User: What is the target, and where does the binder sit on it?

Expert: It is Rpo7, a subunit of DNA-directed RNA polymerase from Thermoprotei. The site runs along a strand near its N-terminus and takes in a nearby helix and another strand. Nothing here comes from a binding experiment; all structures and outcomes are computed.

User: The target sequence is: MVYRLYRIRDVVRIPPEKFNKPLEEAAWEELRQSYEGMITKNLGIIVTVLDVKVDPQGKVIPGDGATYHKAEFTVLAFYPFIKEVVEGRINTVLAHGAFVDLGASDGFIYINQISDEKIDYDPTRPALILRESRRMLERGDAVRARVYNVAPLPGKGLRVQLTMRQPFLGKIEWIKKEIEKQKRS

My starting design, a 90-residue minibinder, is: DHNYEILEVTEVPSLVLQAALRALRLAQEAAGSAAVVLYEMRSGDTRYKTRAEKLGDIYKVRARKIRGGEVERYVMIVKDNRIVRLYKVN

Structure prediction before any mutation:
Amino acid sequence: MVYRLYRIRDVVRIPPEKFNKPLEEAAWEELRQSYEGMITKNLGIIVTVLDVKVDPQGKVIPGDGATYHKAEFTVLAFYPFIKEVVEGRINTVLAHGAFVDLGASDGFIYINQISDEKIDYDPTRPALILRESRRMLERGDAVRARVYNVAPLPGKGLRVQLTMRQPFLGKIEWIKKEIEKQKRS
Amino acid sequence: DHNYEILEVTEVPSLVLQAALRALRLAQEAAGSAAVVLYEMRSGDTRYKTRAEKLGDIYKVRARKIRGGEVERYVMIVKDNRIVRLYKVN
């Protein structure tokens, strides 16, 4: 589970050029400008602002033509927490691992976190090739992985580190085949 | 910097959100007033059943995550092609 809804209380500034529209619409626009794409330590990446409720009693500050209102709103945030199982698609394959598209940010699986097998890198495809099974990991592959480290990188998103070296993790096609083999035994 | 206060937190499974958005797009493509679209997707032992409905100038999408005997329910409200509410139903 990589998305969360946070109910938040903050103050929103409504500029004079937005006085001609409904207050909650203006507030929603301002909160989106302030919060969308914001990289936060505690919430992760803010995807969108929802469900805005605004106190109609605004305050003014001398020298500022805007009004300041208390607001309650919901943000949809993306932050894969440590130990969470996530699913995504491979978007880039490198000699030392692969990037996984997790939505608002990428995760990275180091080559030693993919499998116990020795892995060859084919730079022409590109692909990572598991030497014994001849299984391949390529761009577009659906994978299931566990988060073992997450850190915000200001201005660059999240640094999310993933592993597939646990039961029921890996390329989805591999997991399905393994379950089928267990049913036949 | 913002001095915000967190009041509540609710988790939303990514496949619930994905299923709800697909149902919404199908309802929008149907172009009918009061159109109701049903959409289902499956991932392993989990089914995601969604119902998208146009109600005047909004779309209301009800999504269910079903695994075993357990059901989680979510509602997404869309106006002017933007999500304006998203919440879990107890």

I'm worried S14->L + R82->K might wreck binding. Should I be?

Expert: No, predicted binding stays about the same. In the binder's first helix, L14 keeps serine's contact with target Y3 and also reaches V2 and L102. In its sixth strand, K82 lies against target W28 and R32 as arginine does, still placing like charges together. The starting design remains the template, the best so far on which each step builds.

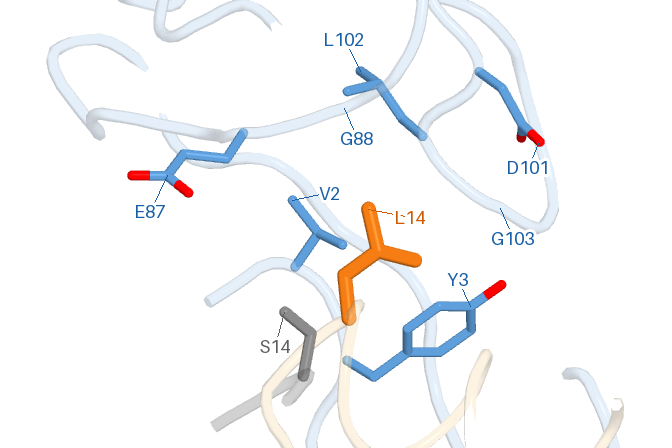
S14->L near target V2, Y3 and L102, with the old side chain gray, the new one orange and target residues blue. Here and below, any dashes link polar atoms that lie close in one sampled model; the description keeps to bonds found in a majority of the models.

User: Is the L7->W variant going to bind the target worse?

Expert: Yes, the prediction is worse. L7, in the binder's first strand, rests against target R7, R9 and E72. Tryptophan keeps the backbone hydrogen bond to R7, but its side chain meets only R9, and binder E5 loses its salt bridge to that residue. The rigid ring probably fits poorly among these long side chains, so leucine stays.

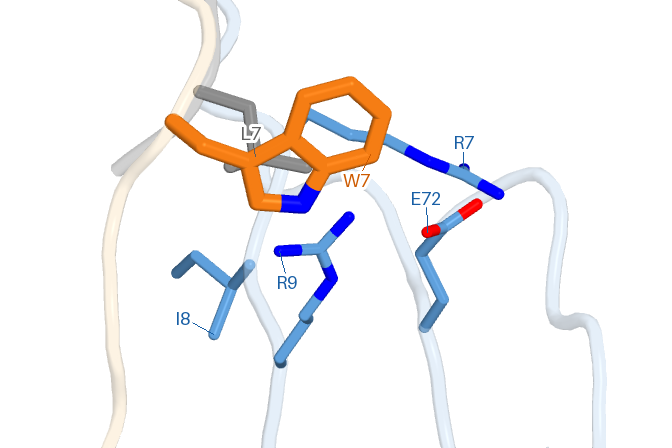
L7->W with target R7, R9 and E72.

User: Is binding gained or reduced with E8->W + Y87->R?

Expert: Greatly reduced, in the model. Binder E8 pairs its backbone with target R7 and lies against it, while Y87, in the sixth strand, only grazes target L5. The variant has no reliable placement. Trading an acid for a bulky ring and adding positive charge may both suit this arginine-rich strand badly, but their effects cannot be separated. Neither is kept.

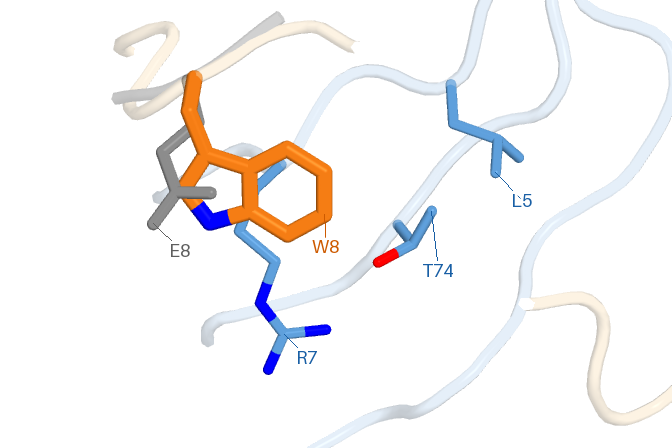
E8->W with target L5, R7 and T74.

User: Briefly: L7->P + L86->I and binding?

Expert: Predicted to impair it severely, so the template stands. Binder L7 normally hydrogen-bonds to the backbone of target R7, and L86, in the sixth strand, contacts target L5. The mutant finds no dependable position. Proline lacks a backbone NH and distorts strands, making it a suspect, though this step alone cannot show that.

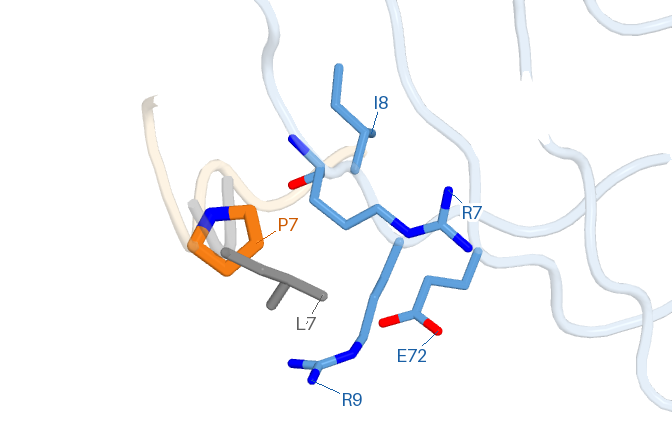
L7->P with target R7, I8, R9 and E72.

User: Can you tell me whether L86->I alone damages the interface?

Expert: No, predicted binding holds about level. Isoleucine retains the contact with target L5 and adds L50, so this greasy patch seems to accept either side chain. That points to proline as the cause of the previous collapse. With no clear gain, the template keeps L86.

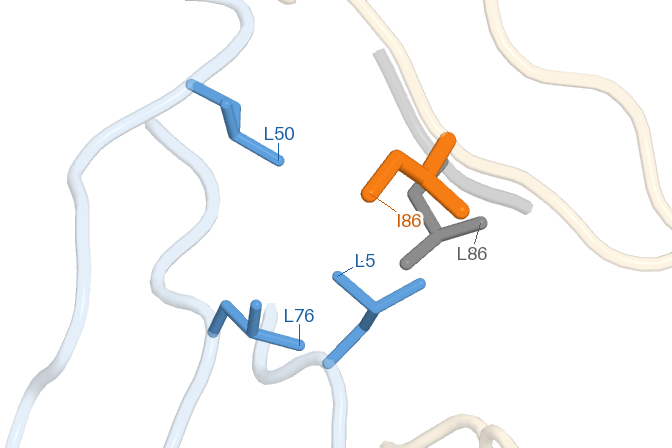
L86->I with target L5, L50 and L76.

User: Rate Y74->W: helps, hurts, or neutral?

Expert: It is predicted to help. Y74, in the binder's fifth strand, has no consistent target contact. Tryptophan just brushes target L5, and binder V12 gains packing against target Y3. The larger ring may help settle the neighborhood, although such small contact changes do not fully explain the gain. W74 joins the template.

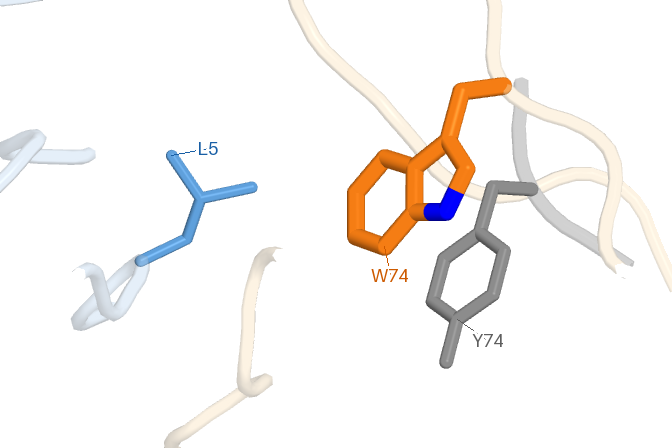
Y74->W with target L5.

User: Should I worry that V9->I + L86->K might wreck binding?

Expert: Yes, binding is predicted to worsen sharply. In the template, V9 of the first strand sits against target R4 and Y6, and L86 against target L5 and L76. The variant cannot be placed with any certainty. Burying lysine's charge among leucines is a plausible cause, but the larger isoleucine could also crowd the paired strands. Both are dropped.

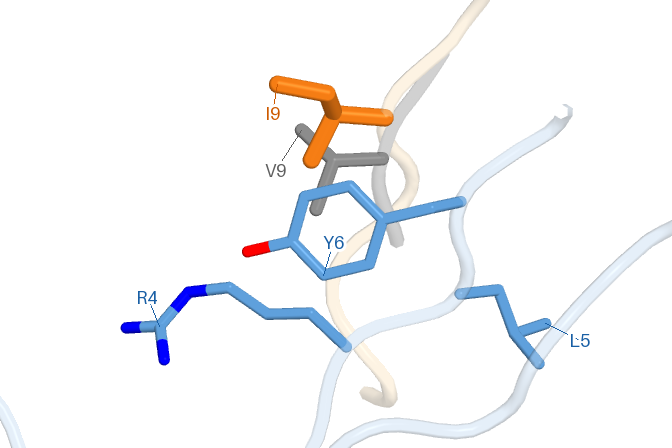
V9->I with target R4, L5 and Y6.

User: Will the R42->V + L86->F variant bind worse?

Expert: No, it is expected to bind better. R42, in the binder's second strand, skims target R89, whereas valine makes no lasting contact. F86 stays on target L5 but gives up L76, and binder I83 loses its packing with target L50. The contacts do not explain the gain. Removing a like charge or presenting a broad ring to L5 could contribute, and both mutations enter the template together.

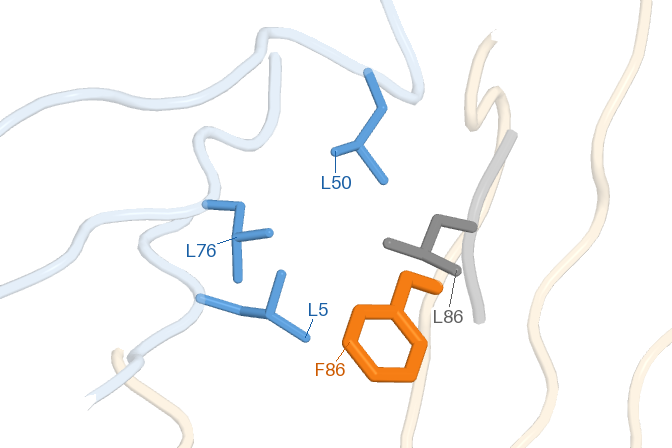
L86->F with target L5, L50 and L76.

User: Is binding gained or reduced with I83->M?

Expert: Gained, by the prediction. In the sixth strand, I83 now hardly reaches target V49 and L50, while methionine settles against L50. Its longer, flexible, nonpolar chain probably bridges the gap. Elsewhere, binder H2 regains a hydrogen bond to target D10, and binder E11 loses packing with target R4. M83 is carried forward.

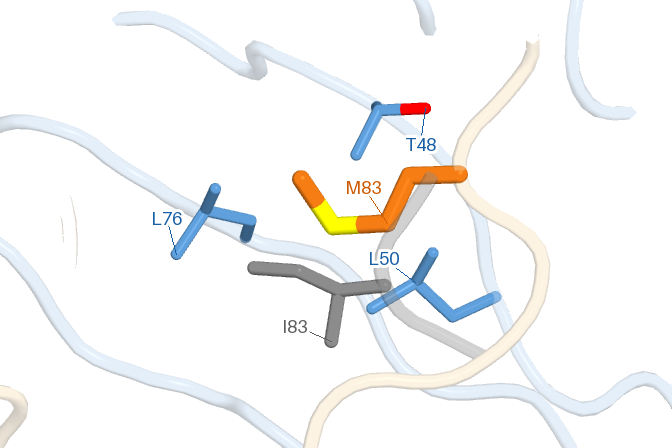
I83->M with target T48, L50 and L76.

User: Briefly: R82->M and binding?

Expert: No clear effect is predicted. Binder R82 lies against W28 and R32 on the target helix, close to R32's like charge but salt-bridged to target E36. Methionine keeps the packing and sheds both charge interactions, which may roughly cancel. The template retains R82.

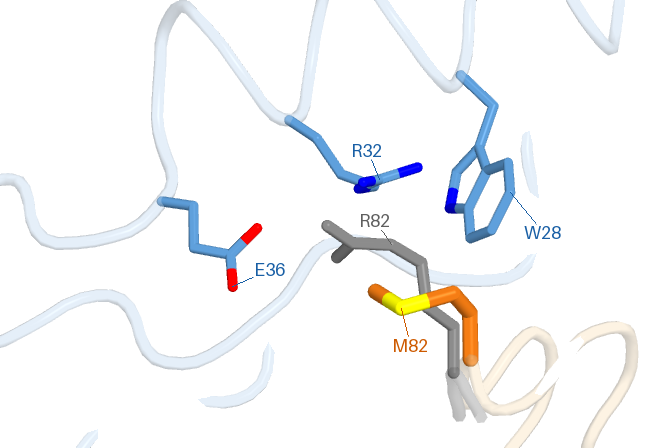
R82->M with target W28, R32 and E36.

User: Does F86->A damage the interface?

Expert: Yes, predicted binding suffers badly. Binder F86 covers target L5, and with alanine the model no longer settles on a complex. A methyl group is presumably too small to fill the space that leucine, isoleucine or phenylalanine can occupy. F86 stays.

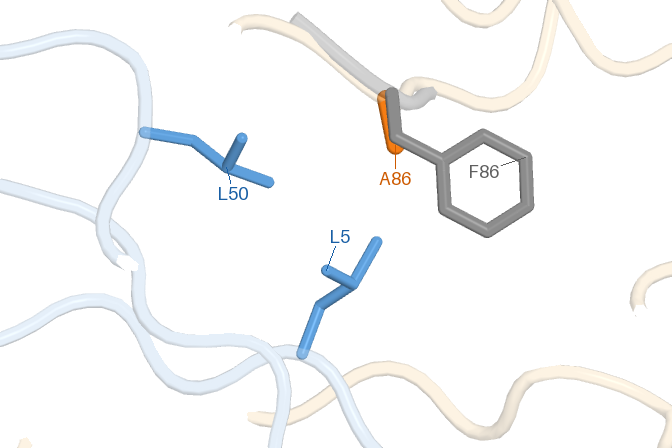
F86->A with target L5 and L50.

User: Rate H2->K: helps, hurts, or neutral?

Expert: Neutral in the prediction. H2, in the binder's N-terminal loop, hydrogen-bonds to target D10 and touches Y35. Lysine bonds to target S34 instead and lies along S34, Y35 and M38. One polar contact seems to substitute for another at this edge, and H2 is retained.

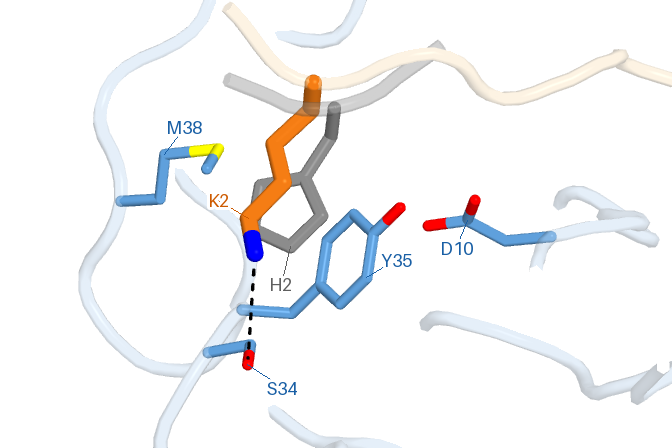
H2->K with target D10, S34, Y35 and M38.

User: I'm worried E5->D might wreck binding. Should I be?

Expert: No, modelled binding is about unchanged. Binder E5 makes both a backbone hydrogen bond and a salt bridge with target R9. The shorter aspartate keeps only the backbone bond, suggesting that the bridge is dispensable. The template keeps E5.

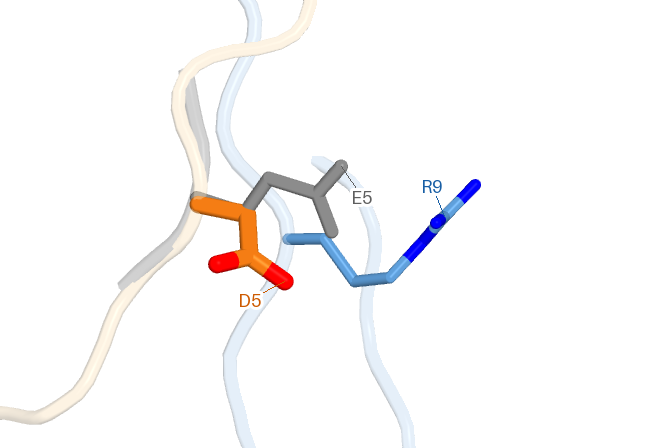
E5->D with target R9.

User: Is the Y4->L + V12->A variant going to bind worse?

Expert: Yes, far worse in the prediction. These loop residues flank the binder's first strand. Y4 nestles among target I8, D10, Y35 and L43, while V12 pairs with the backbone of target Y3 and contacts Y3, R4 and L5. The mutant has no trustworthy placement. Smaller side chains may loosen both ends of the strand, though either mutation could be responsible. Neither is adopted.

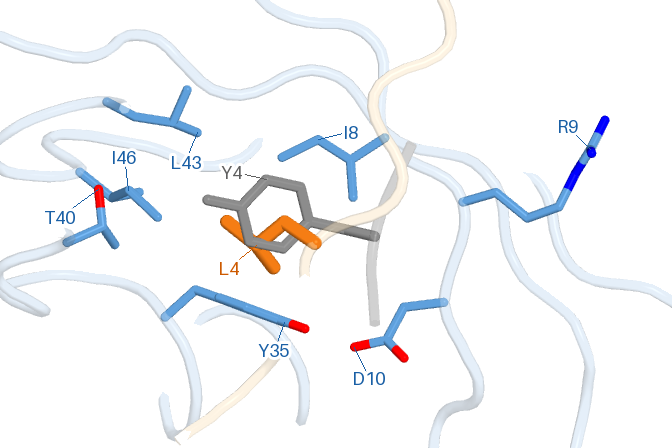
Y4->L with target I8, D10, Y35 and L43.

User: Is binding gained or reduced with R85->Y?

Expert: Neither; it is predicted to stay about the same. In the template, R85 of the sixth strand only skirts target L50 and D51. Tyrosine leans against D51, but a ring beside an acid apparently adds little. R85 stays.

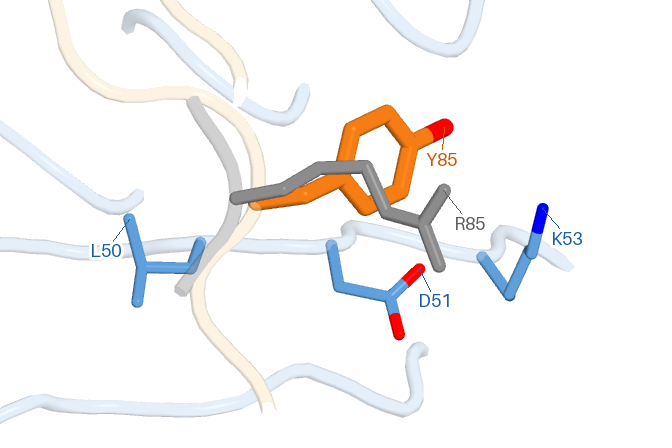
R85->Y with target L50, D51 and K53.

User: Which design comes out best overall?

Expert: The one carrying R42->V + Y74->W + I83->M + L86->F. It is predicted to bind far better than the start, with a confidently modelled interface.

Its sequence is: DHNYEILEVTEVPSLVLQAALRALRLAQEAAGSAAVVLYEMVSGDTRYKTRAEKLGDIYKVRARKIRGGEVERWVMIVKDNRMVRFYKVN

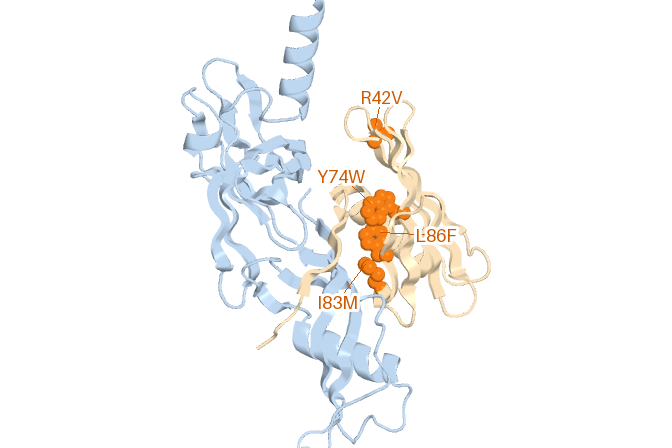
The whole final complex, with the target pale blue, the binder pale orange and side chains that differ from the start as orange spheres.

User: So what does this target want from a binder?

Expert: The predictions favor backbone pairing from binder positions 5 to 12 along target Y3 to R9, plus a backbone bond from binder V84 to target D51. Leucine suits position 7. Binder Y4, E8, V9 and V12 seem worth preserving, although each was changed only alongside another mutation.

They also favor nonpolar bulk around target L5 and L50: a large hydrophobic residue at binder 86, methionine at 83 and tryptophan at 74. F86 is favored together with V42. Binder positions 2, 5, 14, 82 and 85 tolerate the substitutions tried, with no clear gain.

The models argue against tryptophan or proline at binder 7, alanine at 86 and, less certainly, a charge at 86 or smaller side chains at 4 and 12.